Biochemist: Which surface of the target, a CENP-V/GFA domain-containing protein, does this nanobody cover?

The target is: MLEGGCHCGAVRYEVTGDPNHVSVCHCTDCRRCGGATSVAWAGFPIENLSLSGDTAVYCSTPGVERRFCLICGTGLFYTSVEAPEQVDIQIATLDEPDELAPTKHVQLADAVGWEANLHELPRYQRFPEND

The starting nanobody is: QVQLVESGGGLVQPGGSLRLSCAASGRSVGYYFLNWVRQPPGKGLEWVSGIDRFGGYTTYADSVEGRFTIIRDNDKKMVYLQMTSLKTEDTAVYYCARTGLSPDKFKYEGQGTQVTVSS

Computed backbone of the complex, before any changes:
């Protein structure tokens, strides 16, 4: 069982069982809706999700619903009519996100070009010192 | 997993002050948006105030704004409700609550603390 929630704590969830999919999505809709260059998702059967708190819904494309916290705006869940038995959970919202490492990238055709080279940038554990 | 225990209620005159305390415990308590809700005599629950998990974002019912202050101390695992300028309409049992599983709006674990405002 894994637990997670939004930034302000108004929405909390529990999920049981193993995920069907663990992936990083680079599509334009995920980038814009998440305000990030990519979004890590874990897919579970909907019946395995238990939720407290109110979410708002945005229908980003026909048949897709994205749920987020009404108060702080944290994106949490994704559902689609093409897989009506599944819910995708944003891994970054887990209390322990390291427990679900992604195993693949999807939608790289839409990826921000420079994202492929992020590993080549200087790396700091905190903010860099003034030089 | 989260336990919430209220204290600090009492009898006070109109215009008086009280501070309610909520002792919050459990492994996940630091992740929860927490609320004060109250039940006036013979009425249903009404929401009073809420505070985010960090203590930075606060929100109040119109009826108490400017008179009540919600405070969170995560080091001590406490939530407080500082009440001033109390009115007879503030008489209620006060509960510390988290969001409930649908369809319930709030989940509270304690017995509440009685606040009575009367001359």
């Amino acid at each position: 069982m894994l637990e997670g929630g939004c930034h302000c704590g108004a929405v909390r969830y529990e999920v049981t069982g193993d995920p069907n999919h663990v992936s990083v999505c680079h599509c334009t809709d995920c980038r814009r809706c998440g305000g990030a260059t990519s979004v890590a998702w874990a897919g579970f059967p909907i019946e395995n999700l238990s939720l407290s708190g109110d979410t708002a819904v945005y229908c980003s494309t026909p048949g897709v619903e994205r749920r987020f916290c009404l108060i702080c705006g944290t994106g949490l869940f994704y559902t689609s009519v093409e897989a009506p038995e599944q819910v995708d959970i944003q891994i970054a919202t887990l209390d322990e996100p390291d427990e679900l490492a992604p195993t693949k990238h999807v939608q790289l055709a839409d990826a921000v070009g420079w994202e492929a080279n992020l590993h080549e940038l200087p790396r700091y554990q905190r903010f860099p010192e003034n030089d | 997993q989260v336990q919430l225990v209220e204290s600090g209620g009492g009898l006070v005159q109109p215009g008086g002050s009280l501070r309610l305390s909520c002792a919050a415990s459990g492994r996940s308590v630091g992740y929860y948006f927490l609320n004060w809700v109250r039940q006036p005599p013979g009425k249903g629950l009404e929401w009073v105030s809420g505070i985010d998990r960090f203590g930075g974002y606060t929100t109040y019912a119109d009826s108490v704004e400017g008179r009540f202050t919600i405070i969170r101390d995560n080091d001590k695992k406490m939530v407080y409700l500082q009440m001033t300028s109390l009115k007879t309409e503030d008489t209620a049992v006060y509960y510390c609550a988290r969001t409930g599983l649908s369809p319930d709006k709030f989940k509270y674990e304690g017995q509440g603390t009685q606040v009575t405002v009367s001359s």

Structural biologist: Numbering each chain sequentially, without an antibody scheme, it covers the target's His7 to Ala10 loop, strand residues Glu3 and Arg12, the stretch around Ser52, and loop residues Ile71 and Asp95. All structures and outcomes here are computed, not measured.

Biochemist: The first trial makes two nanobody changes, Phe33Trp and Ser102Gly. Phe33 rests against target Cys8, Gly9, Ala10 and Ile71, while Ser102 grazes target Leu51. Does the pair favour binding?

Structural biologist: It is predicted to, and becomes the current lead. Trp33 keeps those contacts and a backbone hydrogen bond to target Gly9. Gly102 bonds backbone to backbone with target Leu51, though binder Thr99 loses its bond to target Ala10. Either the larger ring or glycine's flexibility could help.

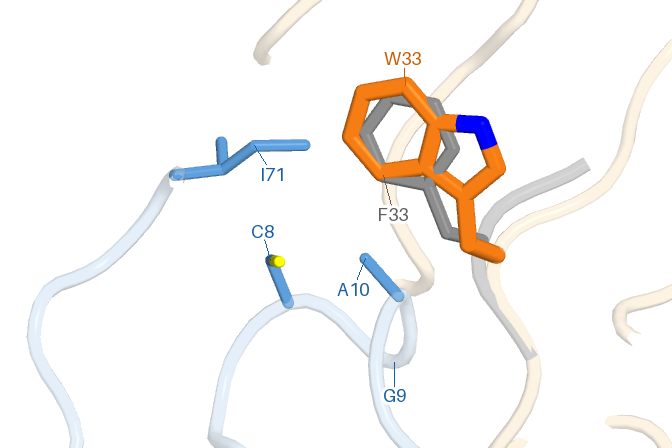
Phe33Trp, with the old side chain gray, the new one orange, and target Cys8, Gly9, Ala10 and Ile71 blue. Only one of the repeated predictions is pictured each time, with dashes for its possible hydrogen bonds; only those that persist from model to model count as bonds in the text.

Biochemist: Asp104 has no stable target contact. Which way would Asp104Asn move binding?

Structural biologist: Probably nowhere; the prediction stays flat and the lead stands. Asparagine finds no partner either, so this charge seems unimportant.

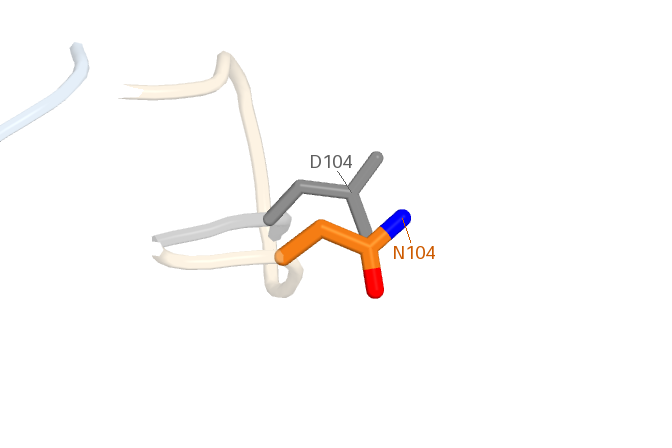
Asp104Asn, with no target residue close enough to draw.

Biochemist: Tyr32 leans on target Arg12. Is the Tyr32Ile variant tighter or looser?

Structural biologist: Neither; predicted affinity roughly matches the lead, which stays. Isoleucine also meets target Arg12 while neighbouring contacts shuffle, suggesting the ring is dispensable.

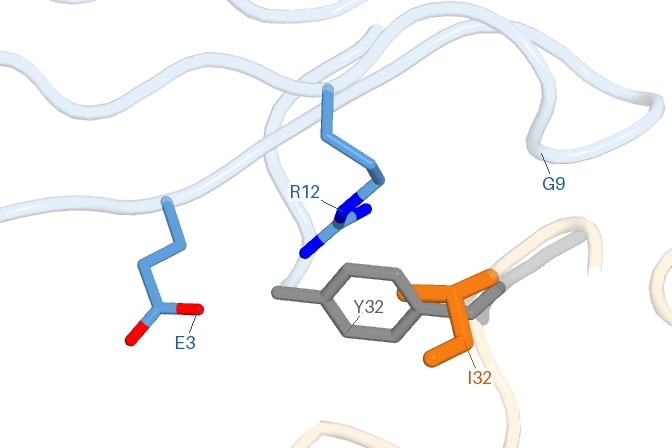
Tyr32Ile beside target Glu3, Gly9 and Arg12.

Biochemist: Gly100's backbone hydrogen-bonds to target Ser52. Does Gly100Thr favour or disfavour binding?

Structural biologist: It disfavours predicted binding and is dropped. Threonine only brushes target Ser52, perhaps because a side chain prevents the backbone's close approach.

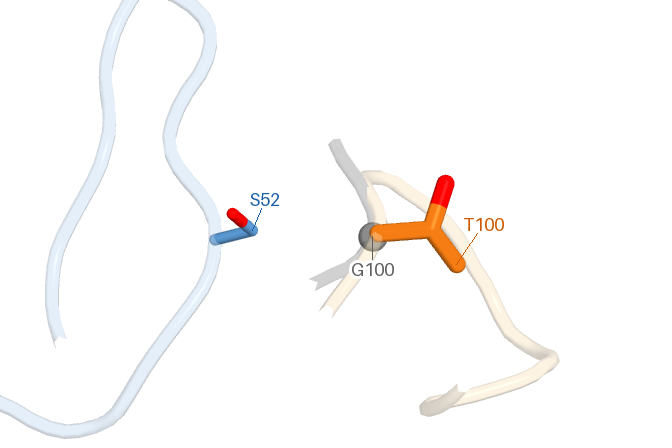
Gly100Thr beside target Ser52.

Biochemist: In the current lead, Thr99 hydrogen-bonds to target Ser52. Where would Thr99Gln take binding?

Structural biologist: It is expected to stay level, so threonine remains. Glutamine bonds to the backbone of target Gly53 instead, apparently an even trade.

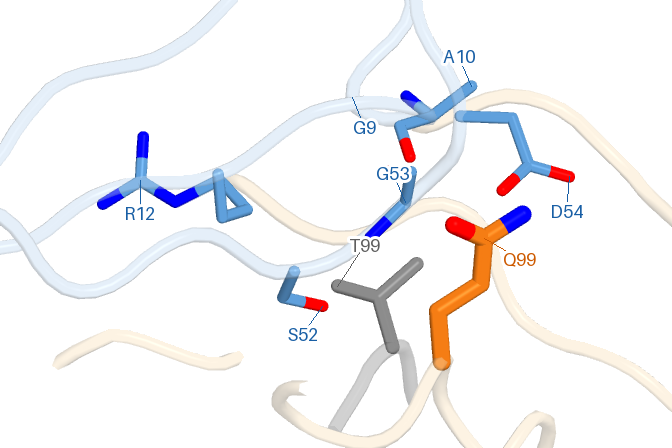
Thr99Gln among target Gly9, Ala10, Arg12, Ser52, Gly53 and Asp54.

Biochemist: Gly102 has that backbone bond with target Leu51. Is Gly102Leu tighter or looser?

Structural biologist: Looser, as modelled, so glycine stays. The bond disappears, as does binder Thr99's to target Ser52, and leucine merely skims target Gly53 and Asp54. Its bulk probably displaces the loop.

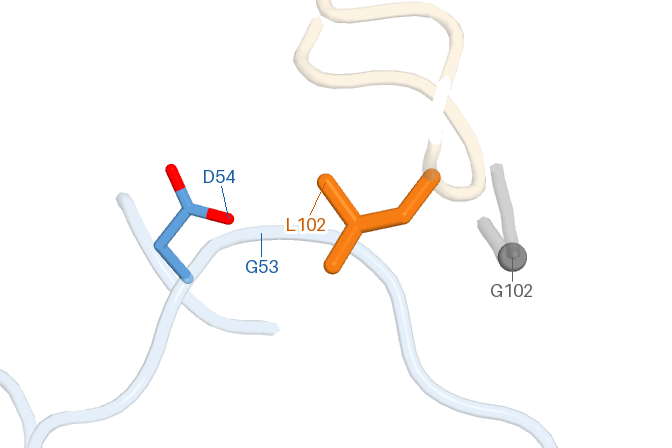
Gly102Leu near target Gly53 and Asp54, with the old binder laid onto the new pose.

Biochemist: Arg53 touches target His7 and Cys8, sharing a backbone bond with the latter, and Tyr57 touches target Ile71. Do Arg53Tyr and Tyr57Ser together favour binding?

Structural biologist: They strongly disfavour it in the prediction and are discarded. The nanobody can no longer be placed reliably, so there are no new contacts to show which change is responsible.

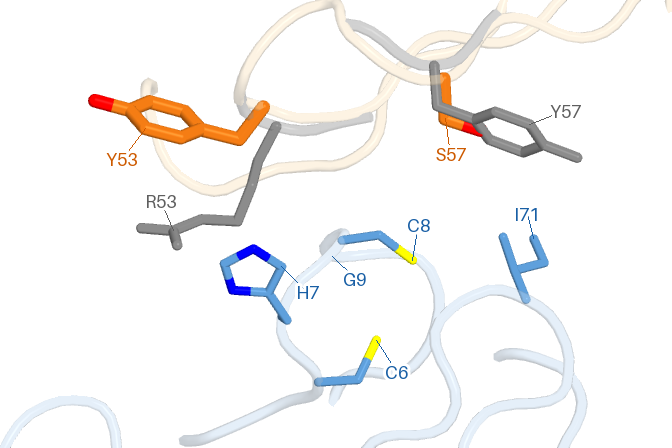
Arg53Tyr and Tyr57Ser laid onto the earlier design's pose, near target Cys6, His7, Cys8, Gly9 and Ile71.

Biochemist: Tyr31 lies against target Arg12 and Asp95, and Phe54 against target His7. Which way would binding move with Tyr31Lys and Phe54Trp?

Structural biologist: Upward, by prediction, and both join the current lead. Lys31 keeps its neighbours and adds a salt bridge to target Asp95. Trp54 hydrogen-bonds to target His7, including its backbone; unlike phenylalanine, its ring carries a donor. Either gain could explain the result.

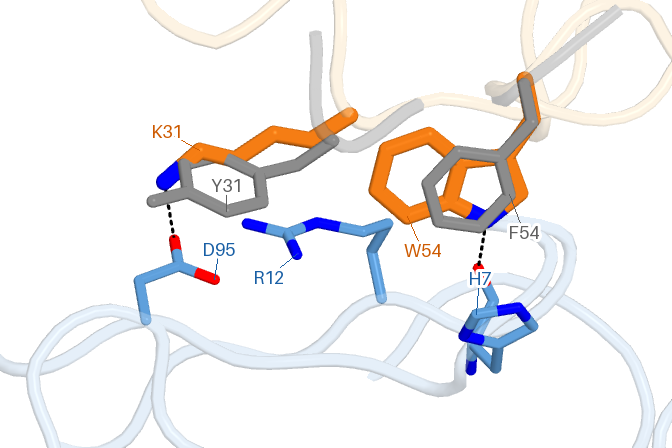
Tyr31Lys and Phe54Trp with target His7, Arg12 and Asp95.

Biochemist: Arg53 still touches target Cys8 and bonds to its backbone. Is Arg53Phe alone tighter or looser?

Structural biologist: Far looser in the prediction, so arginine stays. No dependable pose emerges to explain why, but both aromatic replacements tried suggest that a rigid ring fits poorly here.

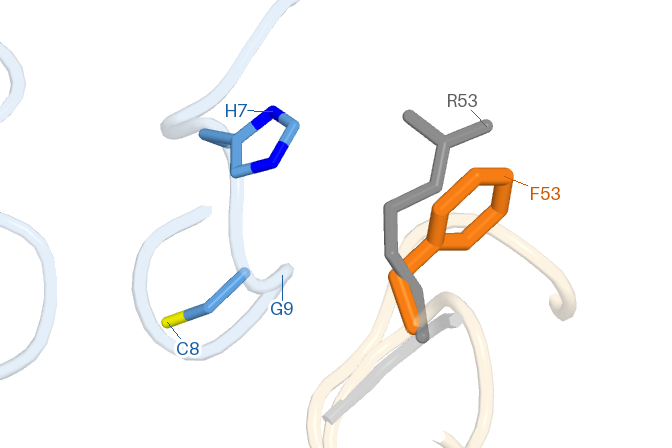
Arg53Phe near target His7, Cys8 and Gly9.

Biochemist: Asp52 sits against target Cys8, and Tyr57 against target Ile71. Does Asp52Glu with Tyr57Ser favour binding?

Structural biologist: It heavily disfavours computed binding, and neither is kept. The pose is again uncertain. The longer acid might crowd the site, or serine might leave target Ile71 uncovered; neither change is tested alone.

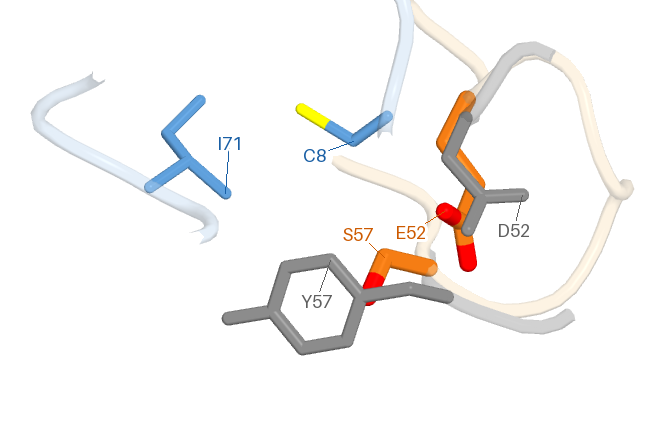
Asp52Glu and Tyr57Ser near target Cys8 and Ile71.

Biochemist: Thr99 now simply rests on target Ser52. Where would Thr99Asn send binding?

Structural biologist: Sharply upward, the prediction says, making this the current lead. Asn99 hydrogen-bonds to the backbone of target Ala10, while its own backbone bonds to target Ser52. Binder Leu101 and Gly102 also engage target Asp54. The short amide seems well sized to bridge two target segments.

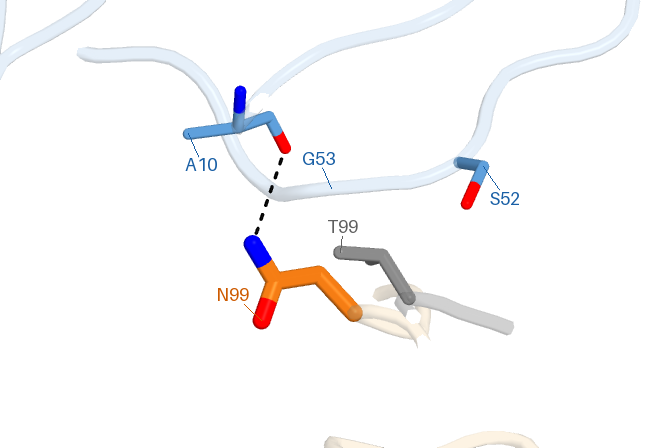
Thr99Asn with target Ala10, Ser52 and Gly53.

Biochemist: Asn99 makes that bridge, and Trp54 touches target His7 and bonds to its backbone. Is Trp54His with Asn99Gln tighter or looser?

Structural biologist: Much looser, as computed, so the lead holds. His54 preserves those contacts, whereas Gln99 touches target Ala10 without the hydrogen bond. That points to glutamine's extra length, though histidine may contribute.

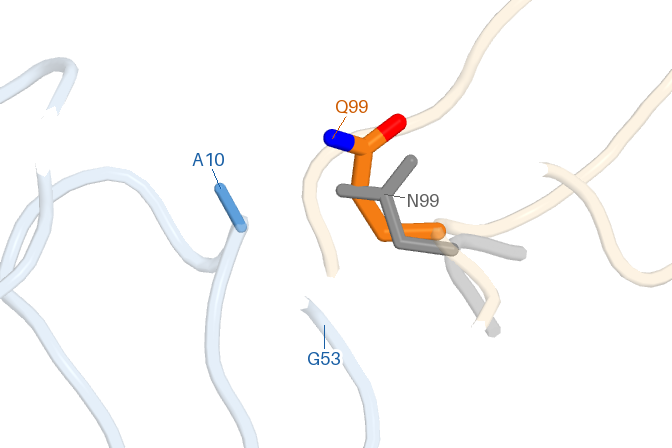
Asn99Gln beside target Ala10 and Gly53.

Biochemist: Asp104 still lacks a steady partner. Does Asp104Asn favour or disfavour binding in this lead?

Structural biologist: It is predicted to do neither, and is left out. Asparagine again makes no lasting contact.

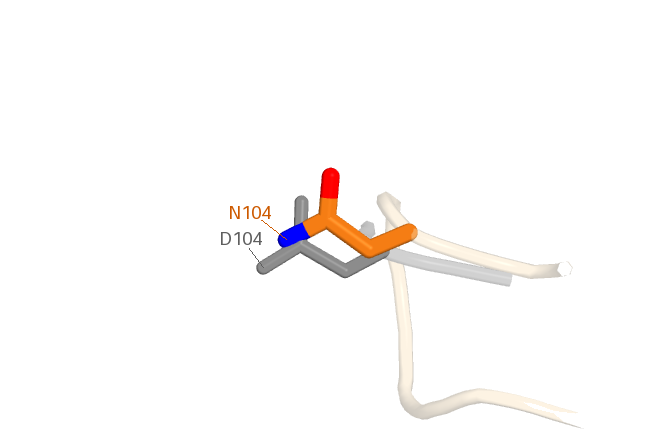
Asp104Asn, with no target residue near enough to show.

Biochemist: Tyr32 contacts target Arg12, and Gly100 now shares a backbone bond with target Gly53. Which way would Tyr32Glu with Gly100Lys move binding?

Structural biologist: Downward, as modelled, so both are dropped. Glu32 still touches target Arg12, but without a salt bridge. Lys100 scarcely reaches target Gly53, and binder Asn99 loses its bond to target Ser52. Losing glycine is the likelier cause, given the earlier threonine result.

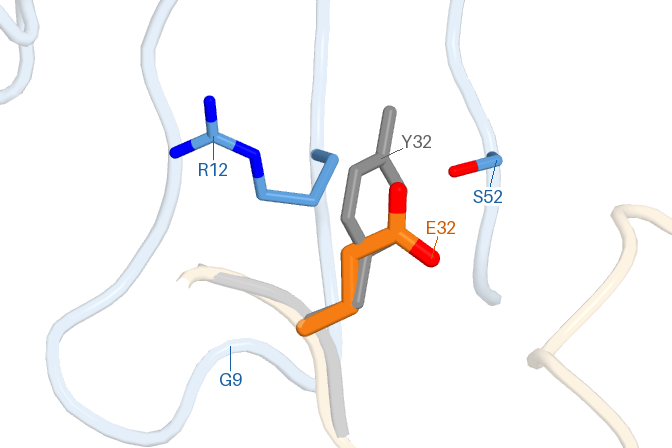
Tyr32Glu with target Gly9, Arg12 and Ser52.

Biochemist: Lys31 lies against target Arg12 and Asp95, and Tyr57 against target Ile71. Is Lys31Tyr with Tyr57Ile tighter or looser?

Structural biologist: Looser by prediction, leaving the lead unchanged. Tyr31 keeps both neighbours, while Ile57 has no stable contact. Uncovering target Ile71 may be the cost, although the two effects cannot be separated.

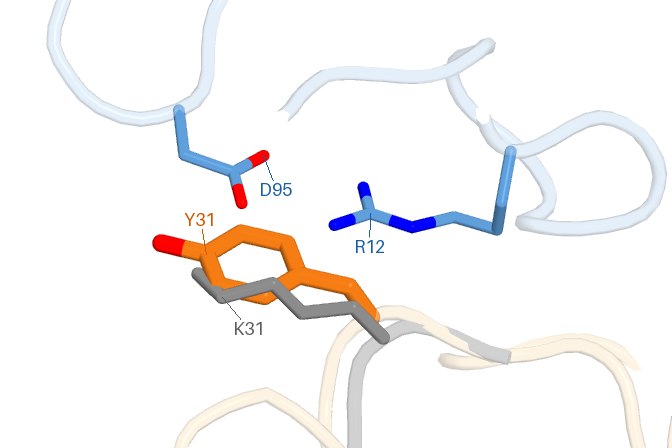
Lys31Tyr beside target Arg12 and Asp95.

Biochemist: The backbones of Gly100 and Gly102 bond to target Gly53 and Asp54, respectively. Does Gly100Ser with Gly102Ala favour binding?

Structural biologist: It strongly disfavours modelled binding, so both glycines stay. Both bonds vanish, and binder Leu101 comes off target Asp54. Even small side chains seem to disturb this loop's fit, at least in combination.

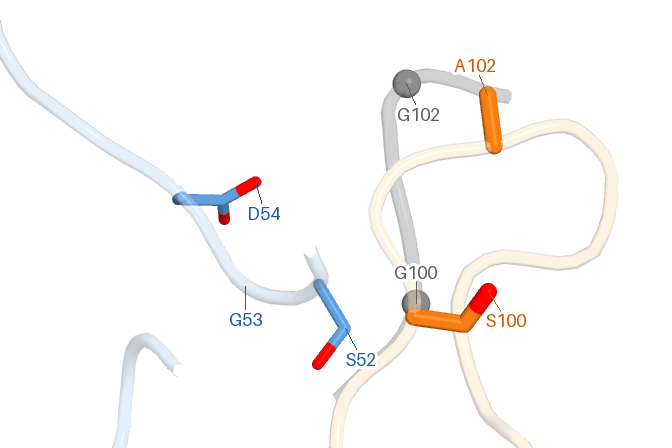
Gly100Ser and Gly102Ala near target Ser52, Gly53 and Asp54.

Biochemist: Asn99 links target Ala10 and Ser52, while Lys107 grazes target Leu51 and Ser52. Where would Asn99Arg with Lys107Gln take binding?

Structural biologist: Steeply downward in the prediction, and neither is adopted. Arg99 gains a salt bridge to target Asp54 but gives up the bond to target Ala10, and binder Leu101 loses its contact with target Asp54. Gln107 stays peripheral. The salt bridge probably cannot replace asparagine's fit, though the second change may matter too.

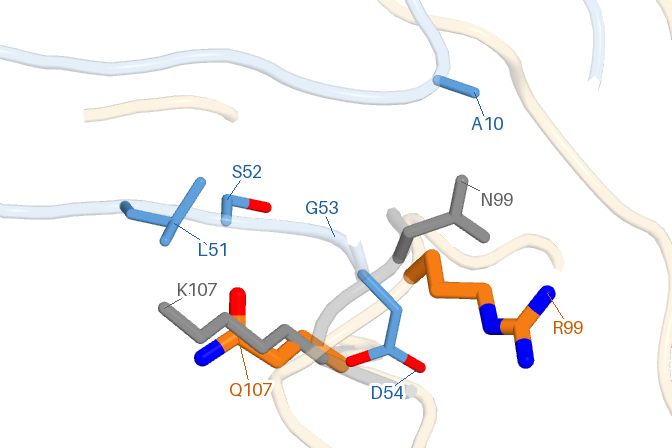
Asn99Arg and Lys107Gln among target Ala10, Leu51, Ser52, Gly53 and Asp54.

Biochemist: Which design comes out best overall?

Structural biologist: The one carrying Tyr31Lys, Phe33Trp, Phe54Trp, Thr99Asn and Ser102Gly. It is predicted to bind far better than the start, with a confidently modelled interface.

Its sequence is: QVQLVESGGGLVQPGGSLRLSCAASGRSVGKYWLNWVRQPPGKGLEWVSGIDRWGGYTTYADSVEGRFTIIRDNDKKMVYLQMTSLKTEDTAVYYCARNGLGPDKFKYEGQGTQVTVSS

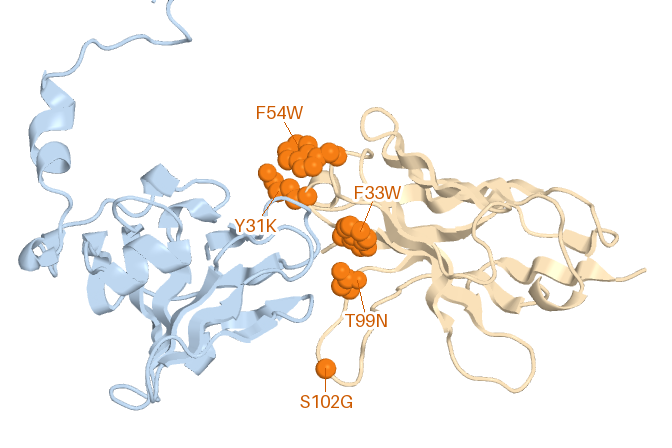
The final complex, with the target pale blue, the binder pale orange and side chains that differ from the start as orange spheres.

Biochemist: So what does this target want from a binder?

Structural biologist: The predictions favour aromatic cover over the target's His7 to Ala10 loop and Ile71, supplied by binder Trp33, Trp54 and Tyr57, with binder Asp52 and Arg53 against target Cys8. Binder Lys31 and Tyr32 meet target Arg12, though isoleucine also serves at 32. Binder Arg27 and Ser28 offer polar contacts to target Glu3, but are never varied.

They also favour hydrogen bonds involving backbone: a short amide at binder position 99 reaching target Ala10, and glycines at 100 and 102 that let the loop lie along target Leu51 to Asp54. In the binder, they argue against side chains at those glycines, longer residues at 99, an aromatic ring at 53 and, less certainly, anything smaller than tyrosine at 57.